Mutating a nanobody against a bacterial DUF3052 domain-containing protein

The target is a bacterial DUF3052 domain-containing protein: MTSGYSGTPLAKKLGYKPAMRAAVLGAPNDYKNWLEPLPDGVEFGVDDPELVHIFATERAVLETAMTHWRGALRSDGMVWVSWPKKASKVPTDITEDVIREVCLPLGFVDVKVCAVSNVWSGLKLVVRKELR

The starting nanobody, numbered sequentially rather than by an antibody scheme: DVQLVESGGGLVQPGGSLRLSCAASGFTFSDYDVGWFRQAPGKEREFIGAIIIIGDLPWYAYSEKGRFTISRDNSKNTLYLQMNSLRPEDTAVYYCAAAKGMQFSGESIDYWGQGTLVTVSS

All structures and binding changes here come from computational prediction, not from measurement.

Applied to this binder, S105N is predicted to be highly detrimental to binding. In the starting design, our first template, S105 of CDR3 rests against target V24 and hydrogen-bonds to the backbone of target A27. Asparagine can also form hydrogen bonds, but its larger amide may not suit the spacing that a serine hydroxyl does. The mutant has no reliable bound pose, and S105 stays.

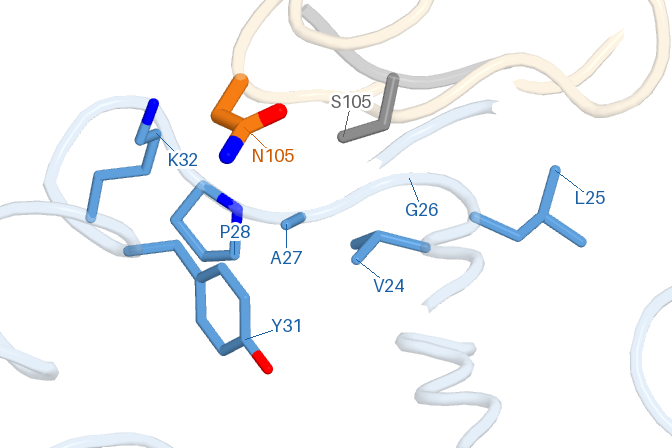
S105N overlaid on the template's pose near target V24 and A27, with the old side chain gray, the new one orange and target residues blue. Here and below, any dashes link polar atoms that lie close in one sampled model; a bond that most other predictions lack is treated as absent in the text.

According to the prediction, the F104R mutant binds far worse than the template. F104, also in CDR3, shares a backbone-to-backbone hydrogen bond with target G26. Arginine could in principle keep that bond, so the contact alone does not explain why the mutant cannot be placed with confidence. The template keeps F104.

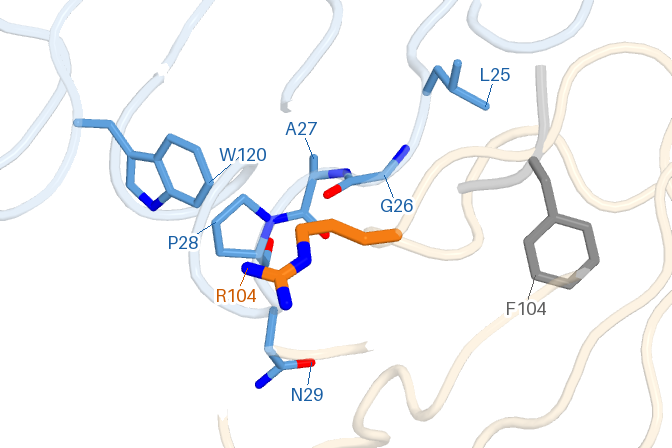
F104R overlaid on the template's pose, beside target G26, A27 and P28.

The K100E mutant is one to drop, with much weaker predicted binding. K100 in CDR3 only grazes target G45 and D47, yet with glutamate no dependable pose emerges. Reversing the charge near the acidic D47 plausibly turns attraction into repulsion, which can matter even without close packing.

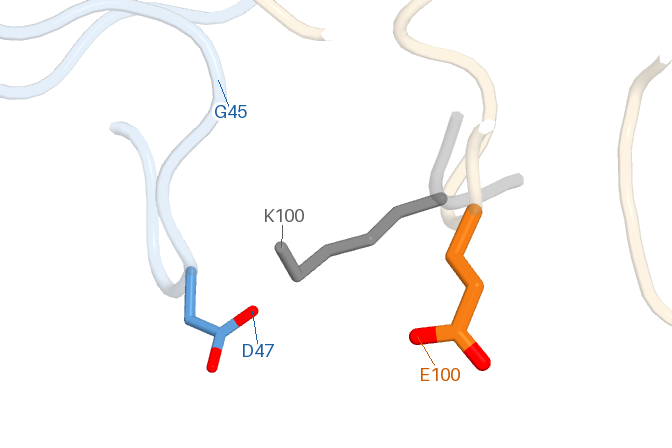
K100E with target G45 and D47.

For L57S, the computed call is far worse. L57 in CDR2 lies against A60, V61 and T64 on a helical stretch of the target. Leucine suits the methyl groups of these residues, whereas serine is probably too short and polar to cover them. The mutant's position on the target is uncertain, and L57 is retained.

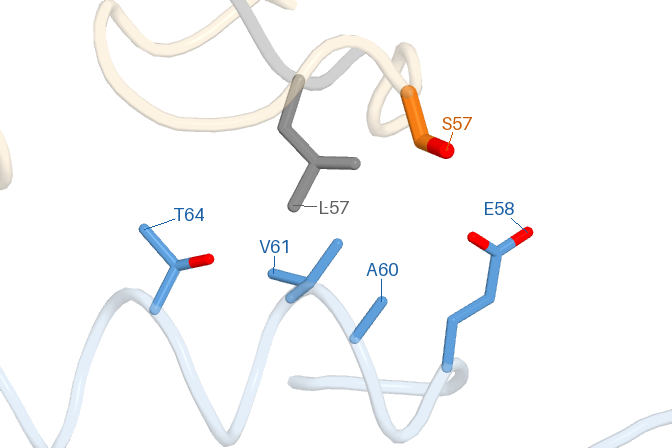
L57S with target A60, V61 and T64.

The model estimates that F104Y greatly diminishes binding. The template's hydrogen bond from F104 to target G26 uses only backbone atoms, and tyrosine adds just a hydroxyl to the ring, yet no convincing complex results. Taken with F104R, this suggests that the position tolerates added length or polarity poorly, though the contacts do not show why. F104 stays.

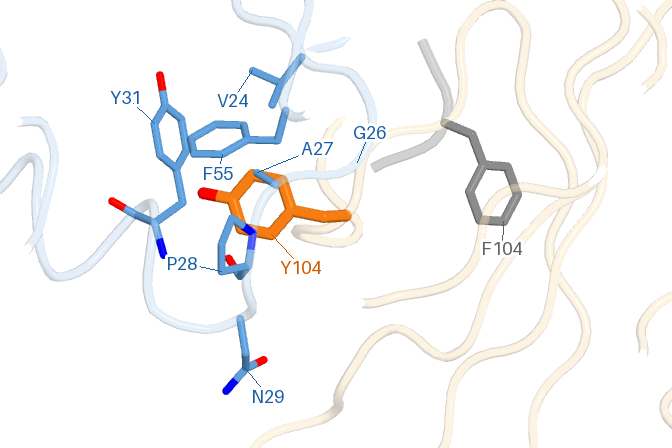
F104Y superimposed on the template's pose, near target G26, Y31 and F55.

The M102F form of the binder is predicted to grip the target more tightly. Like the methionine it replaces in CDR3, F102 sits against the target's helical residues T64, A65, H68 and W69. A rigid aromatic ring may fill this site better than a flexible chain, especially beside histidine and tryptophan. Elsewhere, binder E107 picks up target V24, while binder I54 loses target H68. This mutant becomes the template.

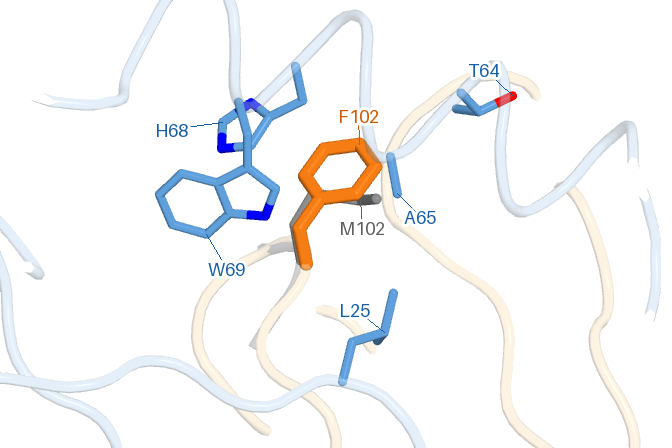
M102F with target T64, A65, H68 and W69.

Applied to the new template, S105Y is predicted to harm binding severely. S105 touches target V24 and L25 and hydrogen-bonds to the A27 backbone. Tyrosine spreads across target V24, A27, Y31, K32 and F44 but lacks that hydrogen bond, and the backbone bond between binder F104 and target G26 disappears too. New contacts elsewhere, including binder E46 with target N29 and a hydrogen bond from binder W59 to the target F55 backbone, do not compensate. The large ring seems to disturb the pairing of CDR3 with this target loop, so touching more residues need not mean a better fit. S105 is kept.

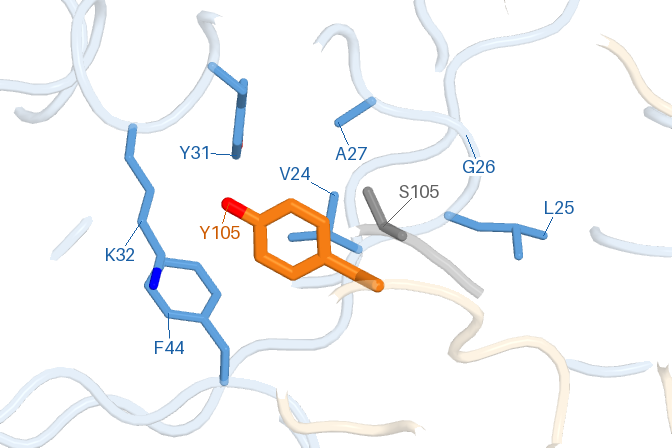
S105Y among target V24, A27, Y31, K32 and F44.

The S108G mutant is set aside, as it is expected to bind far worse. In this template, S108 of CDR3 only brushes target V24, F44 and G45, and glycine makes no lasting contact. The losses extend further: binder I52 leaves target T64, binder Q103 leaves target W69, and binder E107 leaves target V24. Glycine's extra backbone freedom may let the loop settle differently, at a cost in this setting.

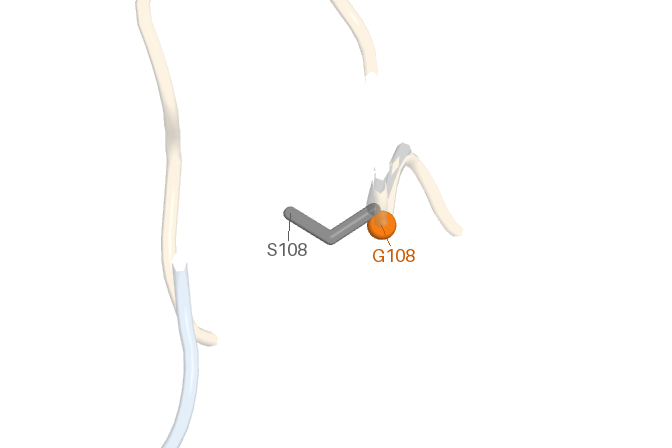
S108G with the template laid onto the mutant's pose and no target residue close enough to be drawn.

For W59Y, the computed call is better. Tryptophan and tyrosine at this CDR2 position both lie against target L25, G26 and V61, so the contacts do not explain the gain. An aromatic ring suits this nonpolar patch, and the smaller one may simply fit more comfortably. The template now carries M102F and W59Y.

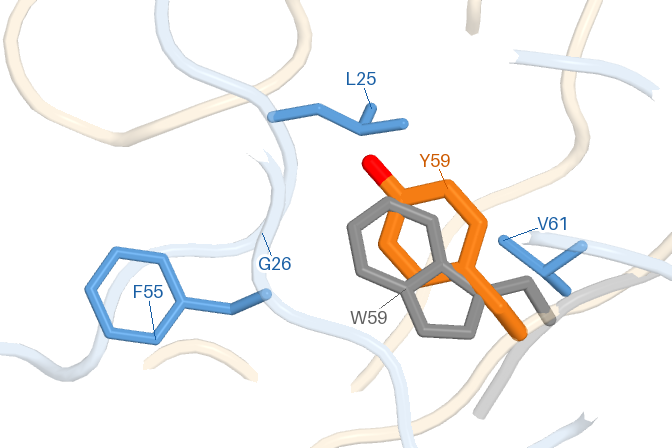
W59Y with target L25, G26, F55 and V61.

The model estimates that Y59S sharply reduces binding. Serine removes the ring that covers target L25, G26 and V61, and the mutant finds no trustworthy pose. Since tryptophan also makes these contacts and serine retains a hydroxyl, the ring is probably the essential part of tyrosine here. Y59 remains.

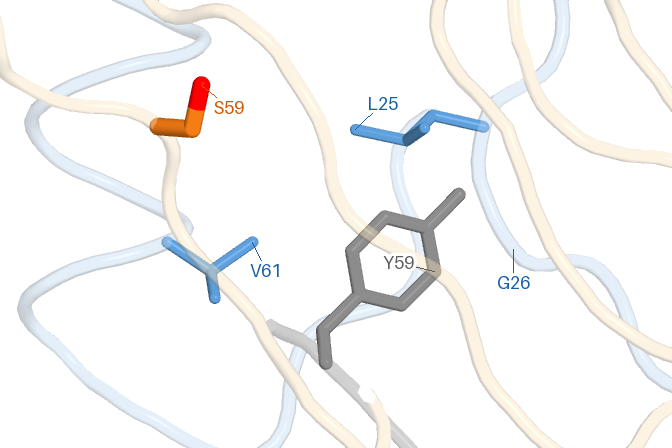
Y59S overlaid on the template's pose, beside target L25, G26 and V61.

The F102R form is predicted to hold the target far less tightly. F102 nestles against target T64, A65, H68 and W69, whereas the arginine mutant cannot be reliably placed. Arginine has ample size, but taking its charge out of water to cover this largely uncharged patch is likely to be costly. The template keeps F102.

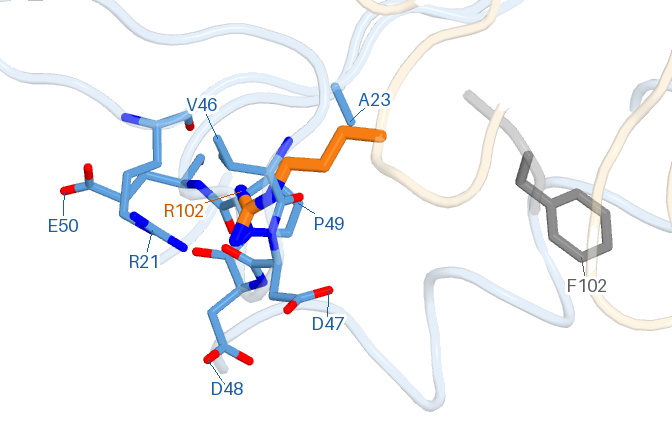
F102R superimposed on the template's pose, with target R21, A23, V46 and D47.

Introducing G101F is predicted to be very damaging to binding. G101 in CDR3 makes only glancing contact with target H68 and W69, and phenylalanine leaves the complex without a well-defined pose. Light contact does not guarantee spare room: the ring may crowd the binder's neighbouring F102, or the loop may need a backbone shape that glycine adopts most easily. G101 stays.

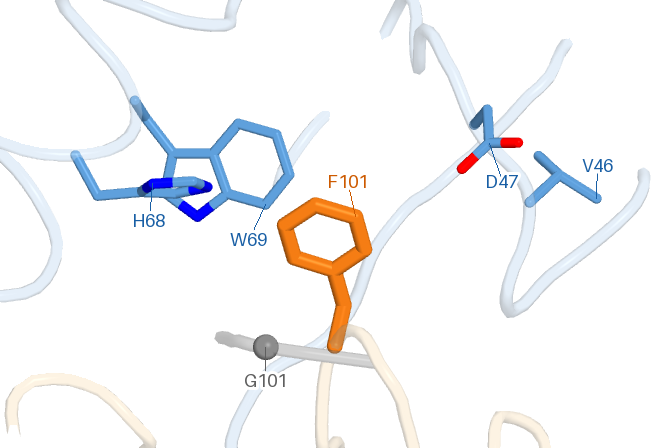
G101F overlaid on the template's pose, near target V46, D47, H68 and W69.

According to the prediction, the S105A mutant binds much more weakly than the template. Serine contacts target V24 and L25 and hydrogen-bonds to the A27 backbone, while alanine, lacking only the hydroxyl, yields no dependable pose. Small size is therefore not enough. Together with the asparagine and tyrosine results, this points to a need for both compactness and a well-placed hydrogen bond, and S105 is retained.

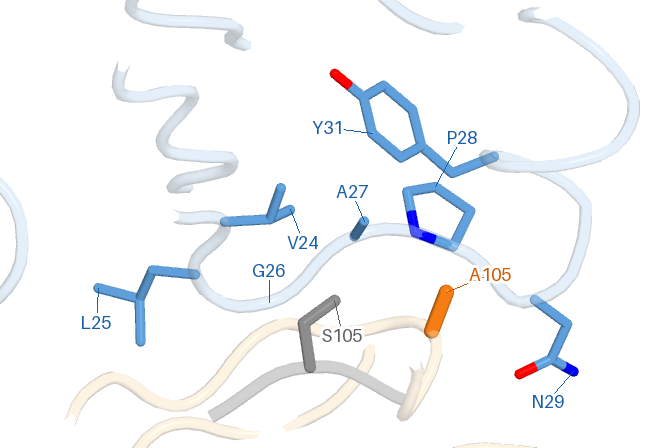
S105A superimposed on the template's pose, beside target V24, L25 and A27.

The F102G mutant is discarded, with far poorer modelled binding. Glycine removes the whole side chain that meets target T64, A65, H68 and W69, and the bound arrangement becomes uncertain. Lost packing is the simplest explanation, although a second glycine next to binder G101 could also loosen the loop.

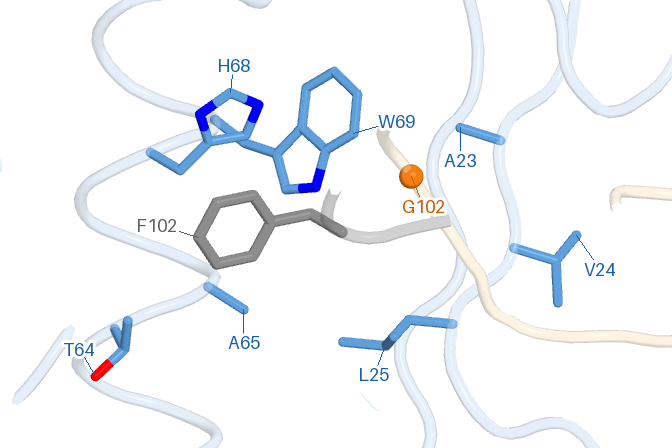
F102G overlaid on the template's pose, with target T64, A65, H68 and W69.

For F102T, the predicted verdict is far worse. Threonine is short, branched and partly polar, probably unable to span target T64, A65, H68 and W69 as phenylalanine does, and no reliable complex emerges. All the residues tried here fit a preference for a large, nonpolar side chain. F102 stays.

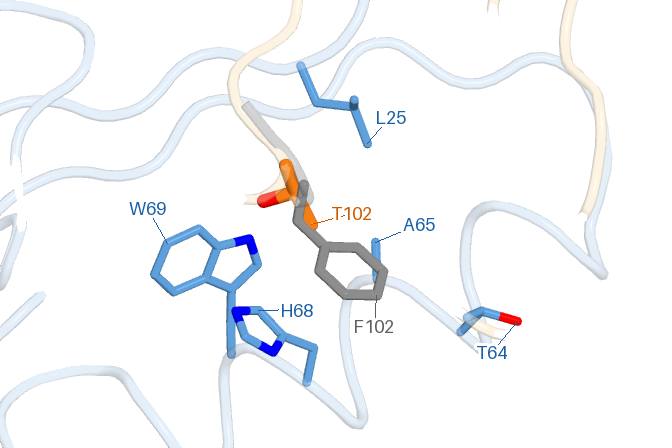
F102T superimposed on the template's pose, near target T64, A65, H68 and W69.

The model estimates that S108G, made in the template that now has Y59, boosts binding. Here S108 hydrogen-bonds to the backbone of target G45, and glycine gives that up, only skimming target F44 and G45. Binder E107 again loses target V24, but binder L57 gains contact with target T64 and binder K100 with target D47. A more flexible loop may let these other residues seat better. The two S108G mutants differ only at position 59, so the effect appears to depend on background, though the contacts do not reveal how the positions are linked. The mutation is carried forward.

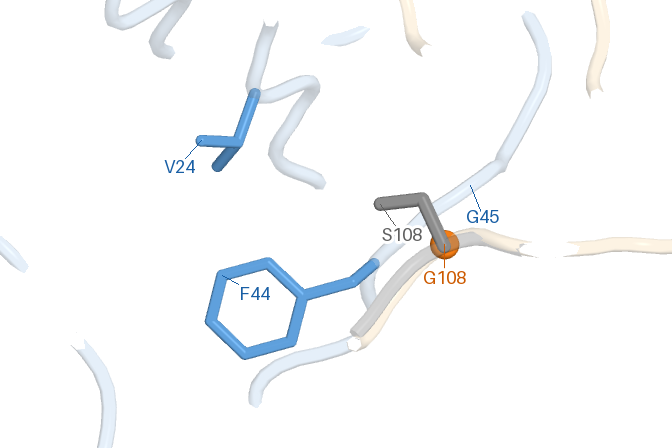
S108G with target V24, F44 and G45.

The best design overall combines W59Y, M102F and S108G, has a confidently modelled interface, and is predicted to bind far better than the starting nanobody: DVQLVESGGGLVQPGGSLRLSCAASGFTFSDYDVGWFRQAPGKEREFIGAIIIIGDLPYYAYSEKGRFTISRDNSKNTLYLQMNSLRPEDTAVYYCAAAKGFQFSGEGIDYWGQGTLVTVSS

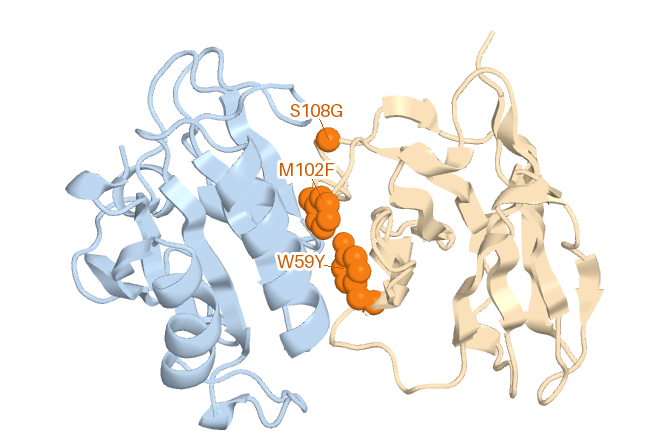
The whole final complex, with the target pale blue, the binder pale orange and the side chains that differ from the start as orange spheres.

On the target's helical surface, the predictions favor substantial nonpolar side chains. Binder position 102 does best with phenylalanine against target T64, A65, H68 and W69, with methionine second and arginine, threonine and glycine far behind. Position 57 favors leucine over serine beside target A60 and T64. Position 59 calls for an aromatic ring over target L25, G26 and V61, preferably tyrosine, which in the final model also hydrogen-bonds to the G26 backbone.

Along the target's loops, the predictions favor precise hydrogen bonds to backbone atoms. Binder F104 pairs with target G26 and binder S105 with target A27, and neither tolerates even the conservative replacements tried. Binder K100 ends up bonded to the backbone of target G45 and resting against V46 and D47, a setting that suits its positive charge. Glycine is preferred to phenylalanine at binder position 101, while glycine at 108 is favored only alongside Y59. The changes to avoid, by these predictions, are a negative charge at 100, bulk at 101 or 105, loss of the hydroxyl at 105, added polarity at 104, a charge at 102, and small side chains at 57, 59 or 102.